# A minibinder against a calcium-binding protein

A tryptophan on a short helix is the most distinctive residue of this site on the target, a calcium-binding protein. A glutamine and a leucine follow it in the helix, and the site extends to a proline-containing N-terminal segment and a strand bearing an arginine and another tryptophan. All structures and outcomes here are computed estimates, and none has been checked by experiment.

Target sequence: MAYSTSNPPVLITQGIAGFRIWKYESVDAATLVRVSGYFTNGWQLGMRANDIVFVTDTDSSNGTTIHTVNSASSSGVDLTDGLAVGTTDTD

Starting binder, 89 residues: DYYYYFDYDSNRVDAYDEEYGITYYLYYEIDYYTDYLYISRTEDDYGNILYAQLTIDLKDLKEPEEFAAVFYDSNGNYLSILEFDVKLN

Predicted starting complex, target first:
Amino acid sequence: MAYSTSNPPVLITQGIAGFRIWKYESVDAATLVRVSGYFTNGWQLGMRANDIVFVTDTDSSNGTTIHTVNSASSSGVDLTDGLAVGTTDTD
Amino acid sequence: DYYYYFDYDSNRVDAYDEEYGITYYLYYEIDYYTDYLYISRTEDDYGNILYAQLTIDLKDLKEPEEFAAVFYDSNGNYLSILEFDVKLN
Repeated sequence: MAYSTSNPPVLITQGIAGFRIWKYESVDAATLVRVSGYFTNGWQLGMRANDIVFVTDTDSSNGTTIHTVNSASSSGVDLTDGLAVGTTDTD
Repeated sequence: DYYYYFDYDSNRVDAYDEEYGITYYLYYEIDYYTDYLYISRTEDDYGNILYAQLTIDLKDLKEPEEFAAVFYDSNGNYLSILEFDVKLN
């Protein structure tokens, strides 16, 4: 699958104080989403370096990873590799 | 190119979505301490109250720059996206 601007990352927080948290859900794996330039309009949406992005892969039992925006410009947004949120539930 | 102007002397921008034939009224506020522009209220030209995702840090506006506004209905369903050039007047 590929990024569509009709399924954009959703801003969870107001951008006051220069920090934003985003949520992004798609069938794409986090390893695709974190590739530089995946969010073709990320800069226009307001994504900036050091923002936090929660990425959920709906094909992977809703596996979620947490990323920092490593760099952002009008030509592309790059996410860090990310940290997987644990899915083990022993209780 | 069309520019939408945000300035300290007004509080609304009228954004026309030609794909759906709807005008969105974006009411905004500028926080002078943080130089942040945020949308305080959004409605369409039929009077429906909507949500708009638009985030602009005015310190990023050295030149006119393209931004994207995402619109959702009052239940949070995606409606549309408009890209437009922004200039602080």

In the starting model, binder Gln53 hydrogen-bonds to the backbone of target Pro9 and Leu11. Binder Ala68 makes a backbone-to-backbone hydrogen bond with target Gln44, binder Glu65 contacts the target's helical Trp43, and binder Asp60 forms a salt bridge with target Arg48. Each round mutates the best design so far, called the reference, and is compared with it.

## Binder positions along the target helix

Round 1, Asp60Ser + Glu66Ser + Tyr78Asn, is strongly disfavored by the calculation. In the reference, binder Asp60 pairs with target Arg48 from a helix, Glu66 rests against target Gln44 from a strand, and loop residue Tyr78 covers target Ser6 and Pro8. The variant cannot be placed reliably on the target. Removing charges and an aromatic surface together may leave too little to hold it, but no single mutation can be blamed.

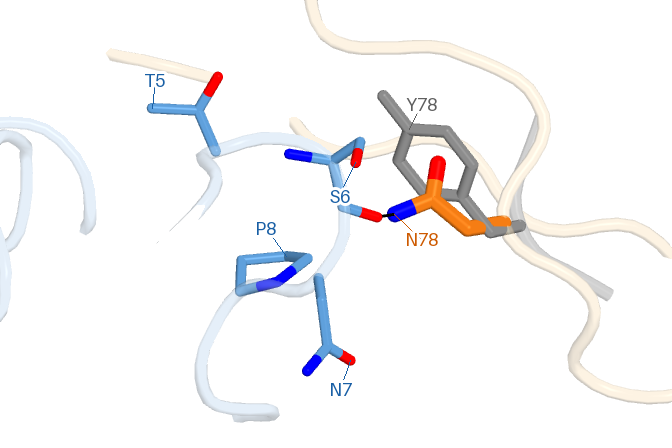
Tyr78Asn near target Ser6 and Pro8, with the old side chain in gray, the new one in orange and target residues in blue. The close-ups each come from a single predicted structure, whose polar contacts are dashed; the text goes by what most predictions agree on, which may be fewer bonds.

In round 2, Glu65Tyr + Phe67Thr + Ala68Leu is predicted to diminish binding. All three lie on the binder strand beside the target helix. Tyr65 loses the glutamate's hydrogen bond and packing with target Trp43. Thr67 gains a hydrogen bond to the backbone of target Gln44, and Leu68 keeps the alanine's contacts while reaching target Asn41. These additions do not make the combination an improvement, and the starting design remains the reference.

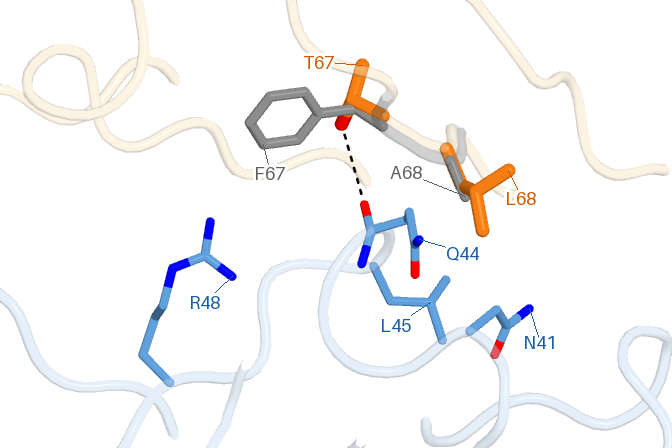
Ala68Leu and Phe67Thr beside target Asn41, Gln44, Leu45 and Arg48.

The calculation favors Glu83Tyr in round 3. The glutamate, on the next binder strand, only grazes target Asn41, whereas the tyrosine hydrogen-bonds to it and packs against both Asn41 and Gln44. A ring with a polar tip plausibly suits these neutral amides better than a flexible, charged side chain. Although binder Tyr36 loses contact with target Gly15, and binder Ala68 with target Leu45, Tyr83 is carried forward.

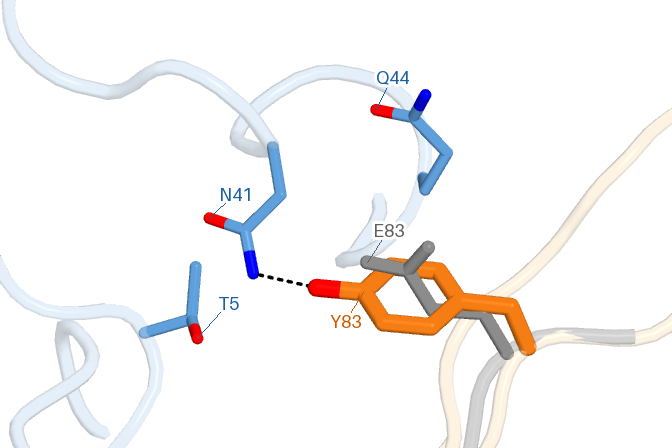
Glu83Tyr with target Thr5, Asn41 and Gln44.

Phe67Tyr, in round 4, is predicted to diminish binding sharply. Binder Phe67 has only marginal contact with target Gln44 and Arg48, yet adding a hydroxyl leaves the complex without a dependable model. The group may be poorly accommodated within the binder or at the interface, but the contacts do not establish a cause.

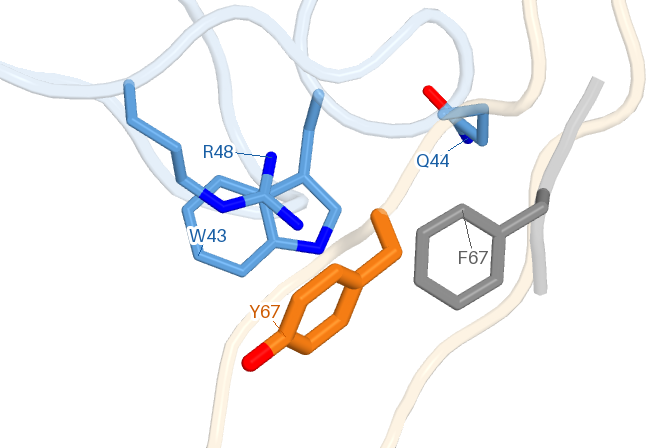
Phe67Tyr laid onto the earlier design's pose, near target Trp43, Gln44 and Arg48.

Round 5 introduces Glu66Ser + Tyr78Arg, which the calculation heavily disfavors. Binder Ser66 keeps the hydrogen bond that Glu66 now makes to target Gln44 but loses the packing. Binder Arg78 still lies against target Ser6 and adds a bond to its backbone and contact with Pro8. The contacts hardly explain so large a setback. Like round 1, this variant both shortens residue 66 and removes the ring at 78, so either change could matter.

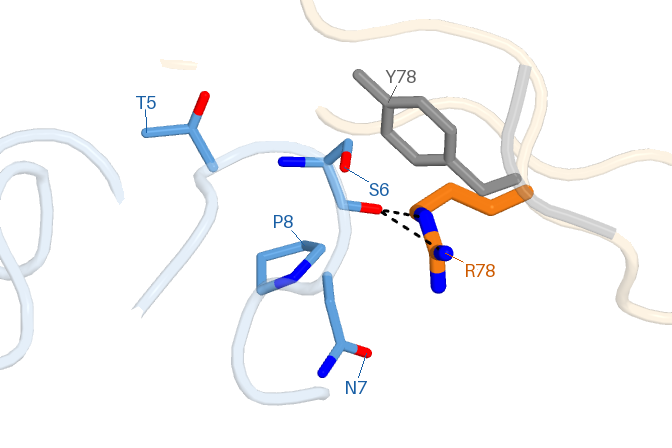
Tyr78Arg along target Thr5, Ser6, Asn7 and Pro8.

Phe67Leu leaves predicted binding essentially unchanged in round 6 and is not retained. Like the phenylalanine, the leucine only brushes target Gln44. Elsewhere, binder Thr55 gains contact with target Trp22, while the salt bridge from binder Asp60 to target Arg48 is among the contacts lost. Together with round 4, this suggests that position 67 needs a nonpolar side chain more than an aromatic one.

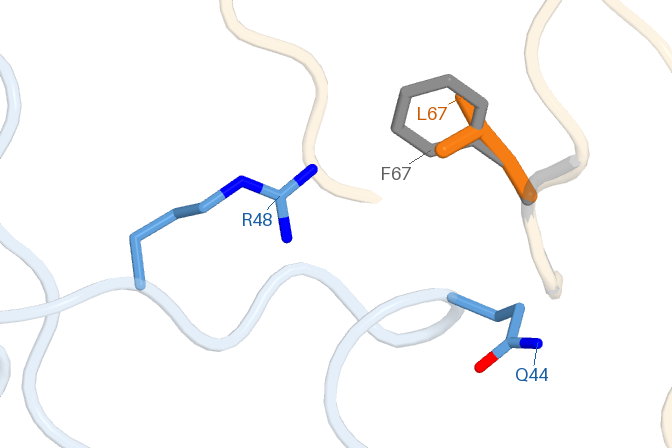
Phe67Leu near target Gln44 and Arg48.

## The central interface and the target's N-terminal segment

In round 7, Thr34Ala + Thr55Pro + Tyr72Arg is predicted to boost binding. In a binder loop, Thr55 touches only target Leu11, whereas Pro55 packs against Leu11, Arg20, Trp22 and Leu45. Its compact, rigid ring seems well matched to this largely nonpolar patch. Binder Arg72 replaces a strand tyrosine that scarcely reaches the target, hydrogen-bonding to the backbone of target Pro8 and lying against Val10. Binder Ala34 gives up the threonine's contact with target Ile16 and just reaches Ala17. The mutations enter the reference together, with their separate contributions unresolved.

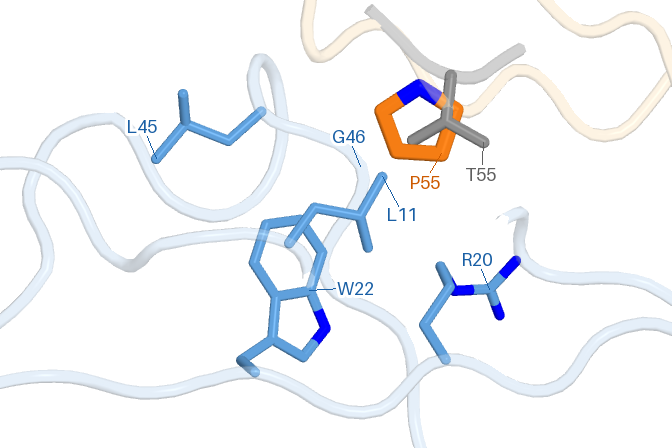
Thr55Pro among target Leu11, Arg20, Trp22, Leu45 and Gly46.

Glu65Arg + Ala68Met is disfavored by the calculation in round 8. Binder Arg65 loses the hydrogen bond to target Trp43. Met68 keeps the backbone bond to target Gln44 but trades contact with Leu45 for Asn41, while binder Tyr83 loses its hold on Asn41. The longer methionine may compete with the tyrosine for space. Both attempts to enlarge Ala68 fare worse, although both also alter position 65.

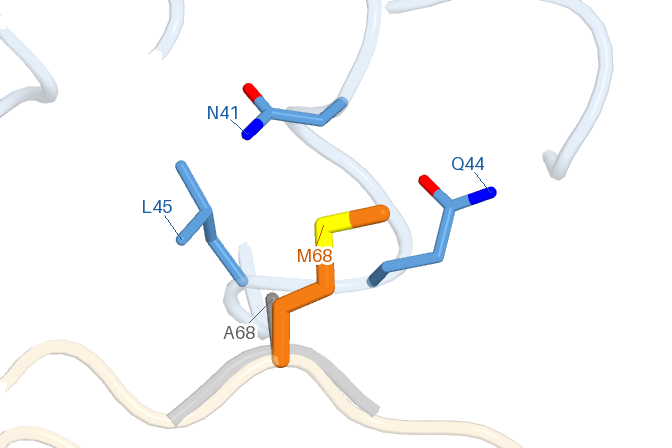
Ala68Met beside target Asn41, Gln44 and Leu45.

Round 9 combines Tyr36Trp + Gln53Val + Asp60Pro and is predicted to diminish binding. Binder Val53 lacks the amide that bonds to the backbone of target Pro9 and Leu11, and it makes little contact of any kind. Binder Trp36 exchanges the tyrosine's contacts with target Gln14 and Gly15 for Ile16. Binder Pro60 cannot pair with target Arg48, although binder Glu65 takes over that salt bridge. Binder Pro55 also loses target Arg20, Trp22 and Leu45, so the cost may be spread across the interface.

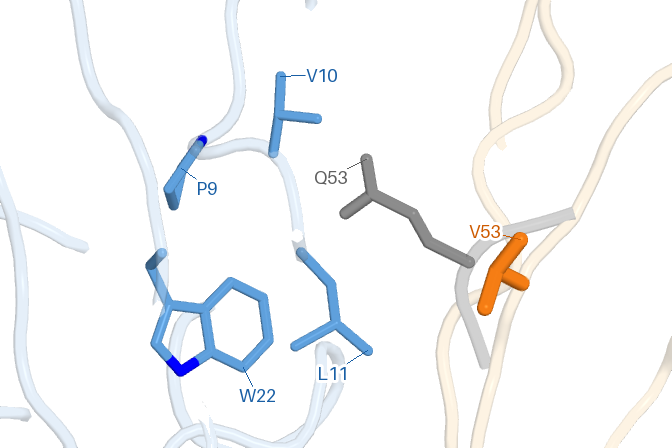
Gln53Val with target Pro9, Val10, Leu11 and Trp22.

## Positions outside the contact surface

Phe84Ile, in round 10, is favored by the calculation and joins the reference. Neither side chain at this binder strand position makes a lasting contact with the target. Elsewhere, binder Asp57 gains a salt bridge to target Arg20, while binder Glu66 and Tyr83 stop packing against target Gln44. The effect appears indirect: a β-branched isoleucine suits a strand and may adjust how the binder presents its surface.

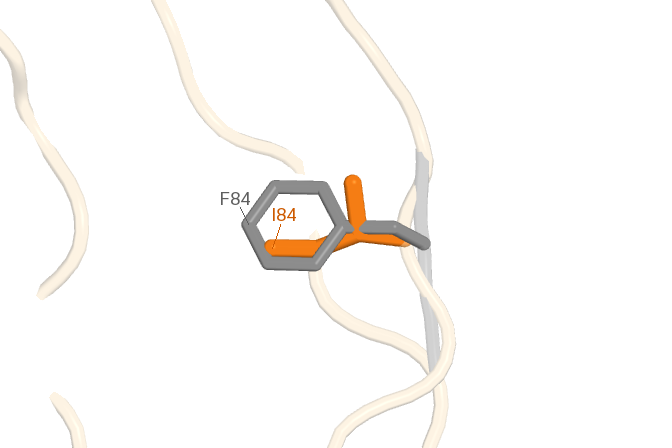
Phe84Ile, with no target residue close enough to be drawn.

For Asp14Glu + Lys59Glu in round 11, the calculation predicts much diminished binding. Position 14 lies in a binder strand and position 59 in its helix, and neither engages the target before or after mutation. Nevertheless, binder Gln53 loses its bond to the backbone of target Pro9 and its packing on Val10, and binder Tyr38 leaves target Gln14. The contacts do not reveal how the disturbance spreads.

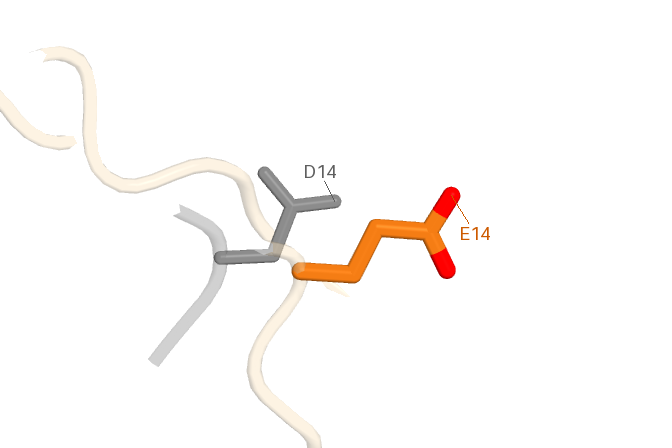
Asp14Glu, with the old binder laid onto the new pose and no target residue near enough to be drawn.

Round 12 applies Lys59Glu alone, with no appreciable change in predicted binding. The residue stays clear of the target, and binder Tyr83 regains contact with target Gln44. The reference is kept. Since this charge reversal is tolerated, the preceding loss probably stems from Asp14Glu, alone or in combination with it.

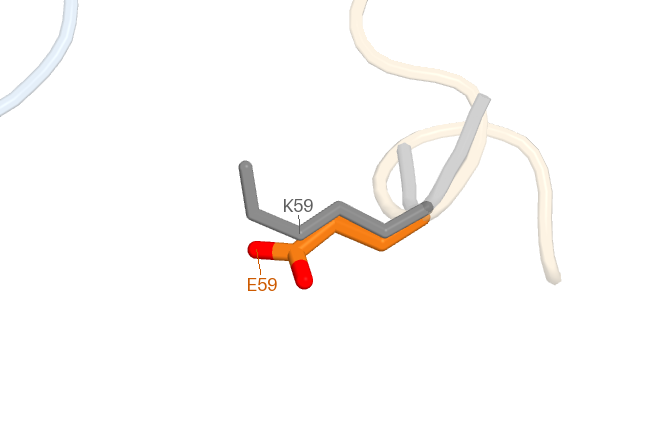
Lys59Glu, with no target residue within drawing range.

## Contacts across the helix, loops and strand of the site

Glu66Gln is neither favored nor disfavored in round 13 and is set aside. Both side chains sit at the fringe of target Gln44, so the negative charge appears dispensable. Binder Tyr36 shifts from target Gln14 to Gly18 without an evident cost.

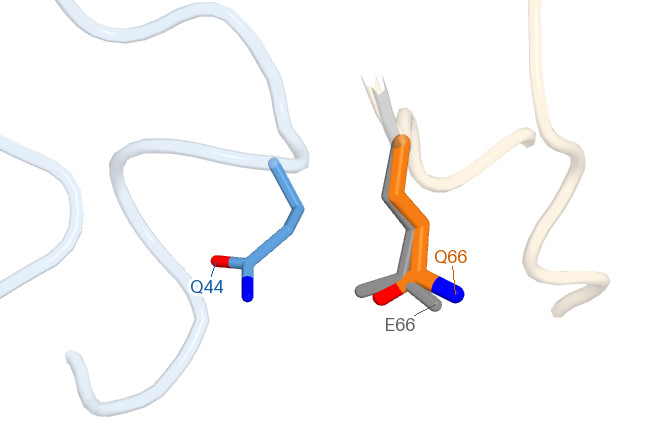
Glu66Gln next to target Gln44.

In round 14, Pro55Val is strongly disfavored by the calculation. The binder proline rests against target Leu11, Arg20 and Trp22, but with valine no credible placement emerges. Valine is nonpolar and similar in size, so hydrophobicity alone seems insufficient. The proline's ring shape or its restraint on the loop probably matters, which supports a role for it in the gain of round 7.

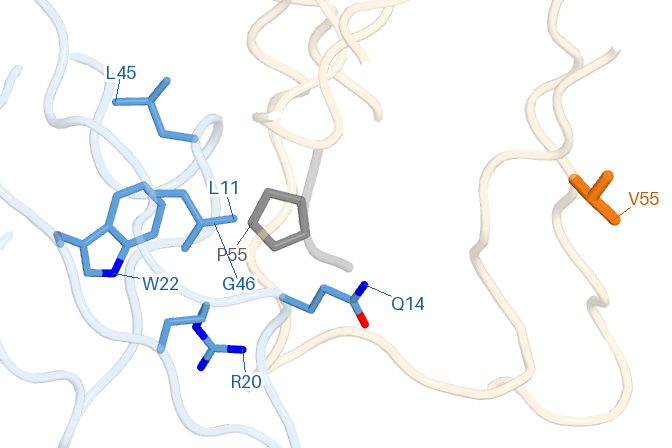
Pro55Val laid onto the earlier design's pose, with target Leu11, Arg20, Trp22 and Leu45 among the residues shown.

Gln53Phe + Tyr78Leu brings a large predicted loss of binding in round 15. Binder Phe53 still touches target Leu11 but loses Val10 and cannot hydrogen-bond to the target backbone. Binder Arg72 also loses target Val10, while binder Leu78 preserves the tyrosine's contacts with target Ser6 and Pro8. The missing glutamine bonds are a plausible cause, consistent with round 9, but every variant that replaces Tyr78 also fares poorly.

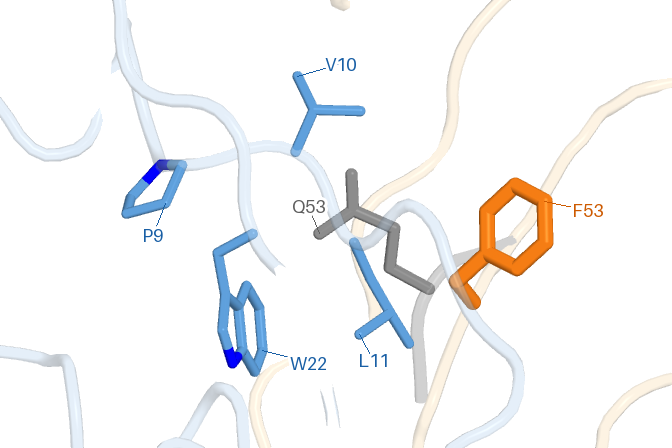
Gln53Phe facing target Pro9, Val10, Leu11 and Trp22.

Round 16, Tyr2Asp + Glu66Gln, leaves predicted binding about level, and the reference stands. Binder position 2 lies in a loop and has no stable target contact with either residue. Binder Gln66 again just grazes target Gln44, against which binder Tyr83 packs once more.

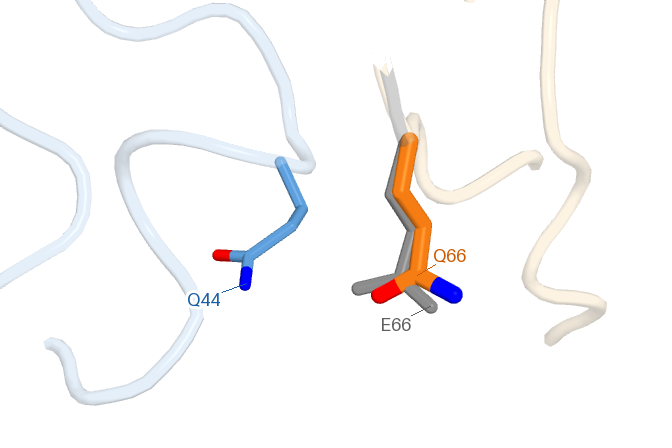
Glu66Gln and the nearby target Gln44.

The calculation is largely indifferent to Glu65Ala in round 17, and it is not adopted. The alanine removes the binder's hydrogen bond from this position to target Trp43, so that bond appears to contribute little here. This makes the larger residues at position 68 more plausible causes in rounds 2 and 8, though tyrosine or arginine at 65 could carry penalties that alanine does not.

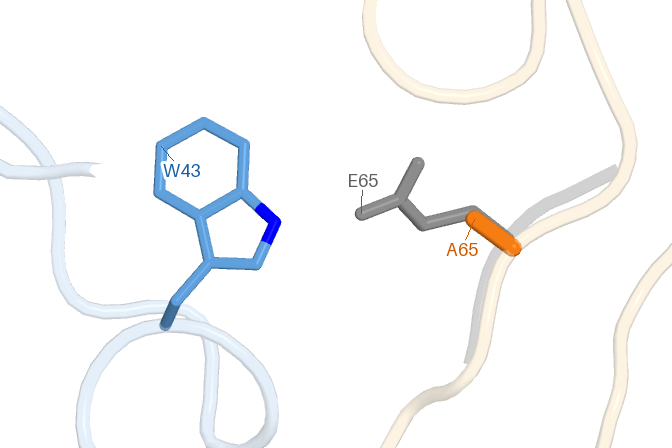
Glu65Ala beside target Trp43.

In round 18, Asp57Glu + Glu66Gln is predicted to boost binding, and both mutations are kept. Binder loop residue 57 forms a salt bridge with target Arg20 before and after, and position 66 remains marginal to target Gln44. Because Glu66Gln alone is neutral in the same reference, Asp57Glu is the likely source. Its extra methylene may let the carboxylate meet the arginine with better geometry.

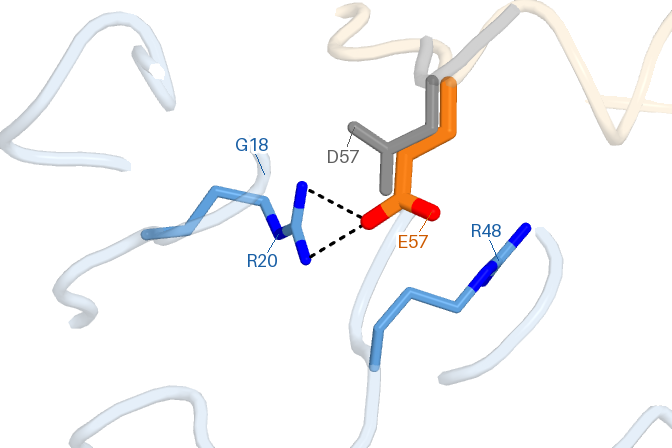
Asp57Glu with target Gly18, Arg20 and Arg48.

## The assembled interface

The best design is that of round 18, carrying Thr34Ala + Thr55Pro + Asp57Glu + Glu66Gln + Tyr72Arg + Glu83Tyr + Phe84Ile. The calculation favors it by a wide margin over the start and models its interface with confidence.

Final binder sequence: DYYYYFDYDSNRVDAYDEEYGITYYLYYEIDYYADYLYISRTEDDYGNILYAQLPIELKDLKEPEQFAAVFRDSNGNYLSILYIDVKLN

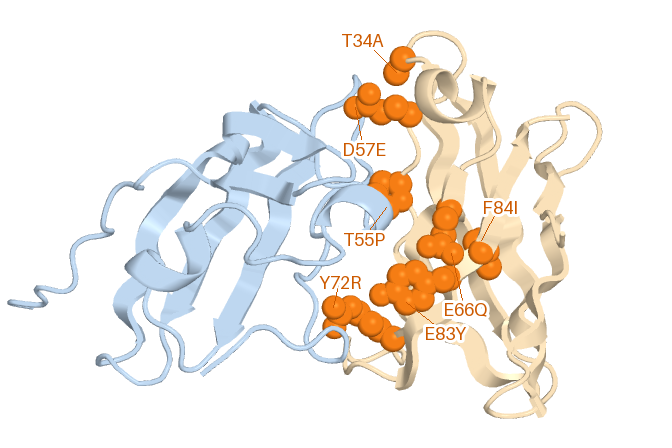
The final complex, with the target in pale blue, the binder in pale orange and side chains that differ from the start as orange spheres.

The predictions favor a binder with proline at 55 against target Leu11, Arg20 and Trp22, an acid at 57, preferably glutamate, for target Arg20, and tyrosine at 83 for target Asn41. Along the target's N-terminal segment, they favor side chains that hydrogen-bond to the backbone, as binder Gln53 and Arg72 do, with Tyr78 covering target Ser6 and Pro8. Alanine at 68 suits the backbone pairing with target Gln44. The evidence for these last four positions comes only from combined mutations. The bond to target Trp43 and the charge at binder position 66 appear optional.

The predictions argue against valine at 55 and tyrosine at 67 and, less directly, against nonpolar residues at 53, bulk at 68 and serine at 66. Positions away from the target also count: isoleucine at 84 is favored, and aspartate at 14 is best left in place.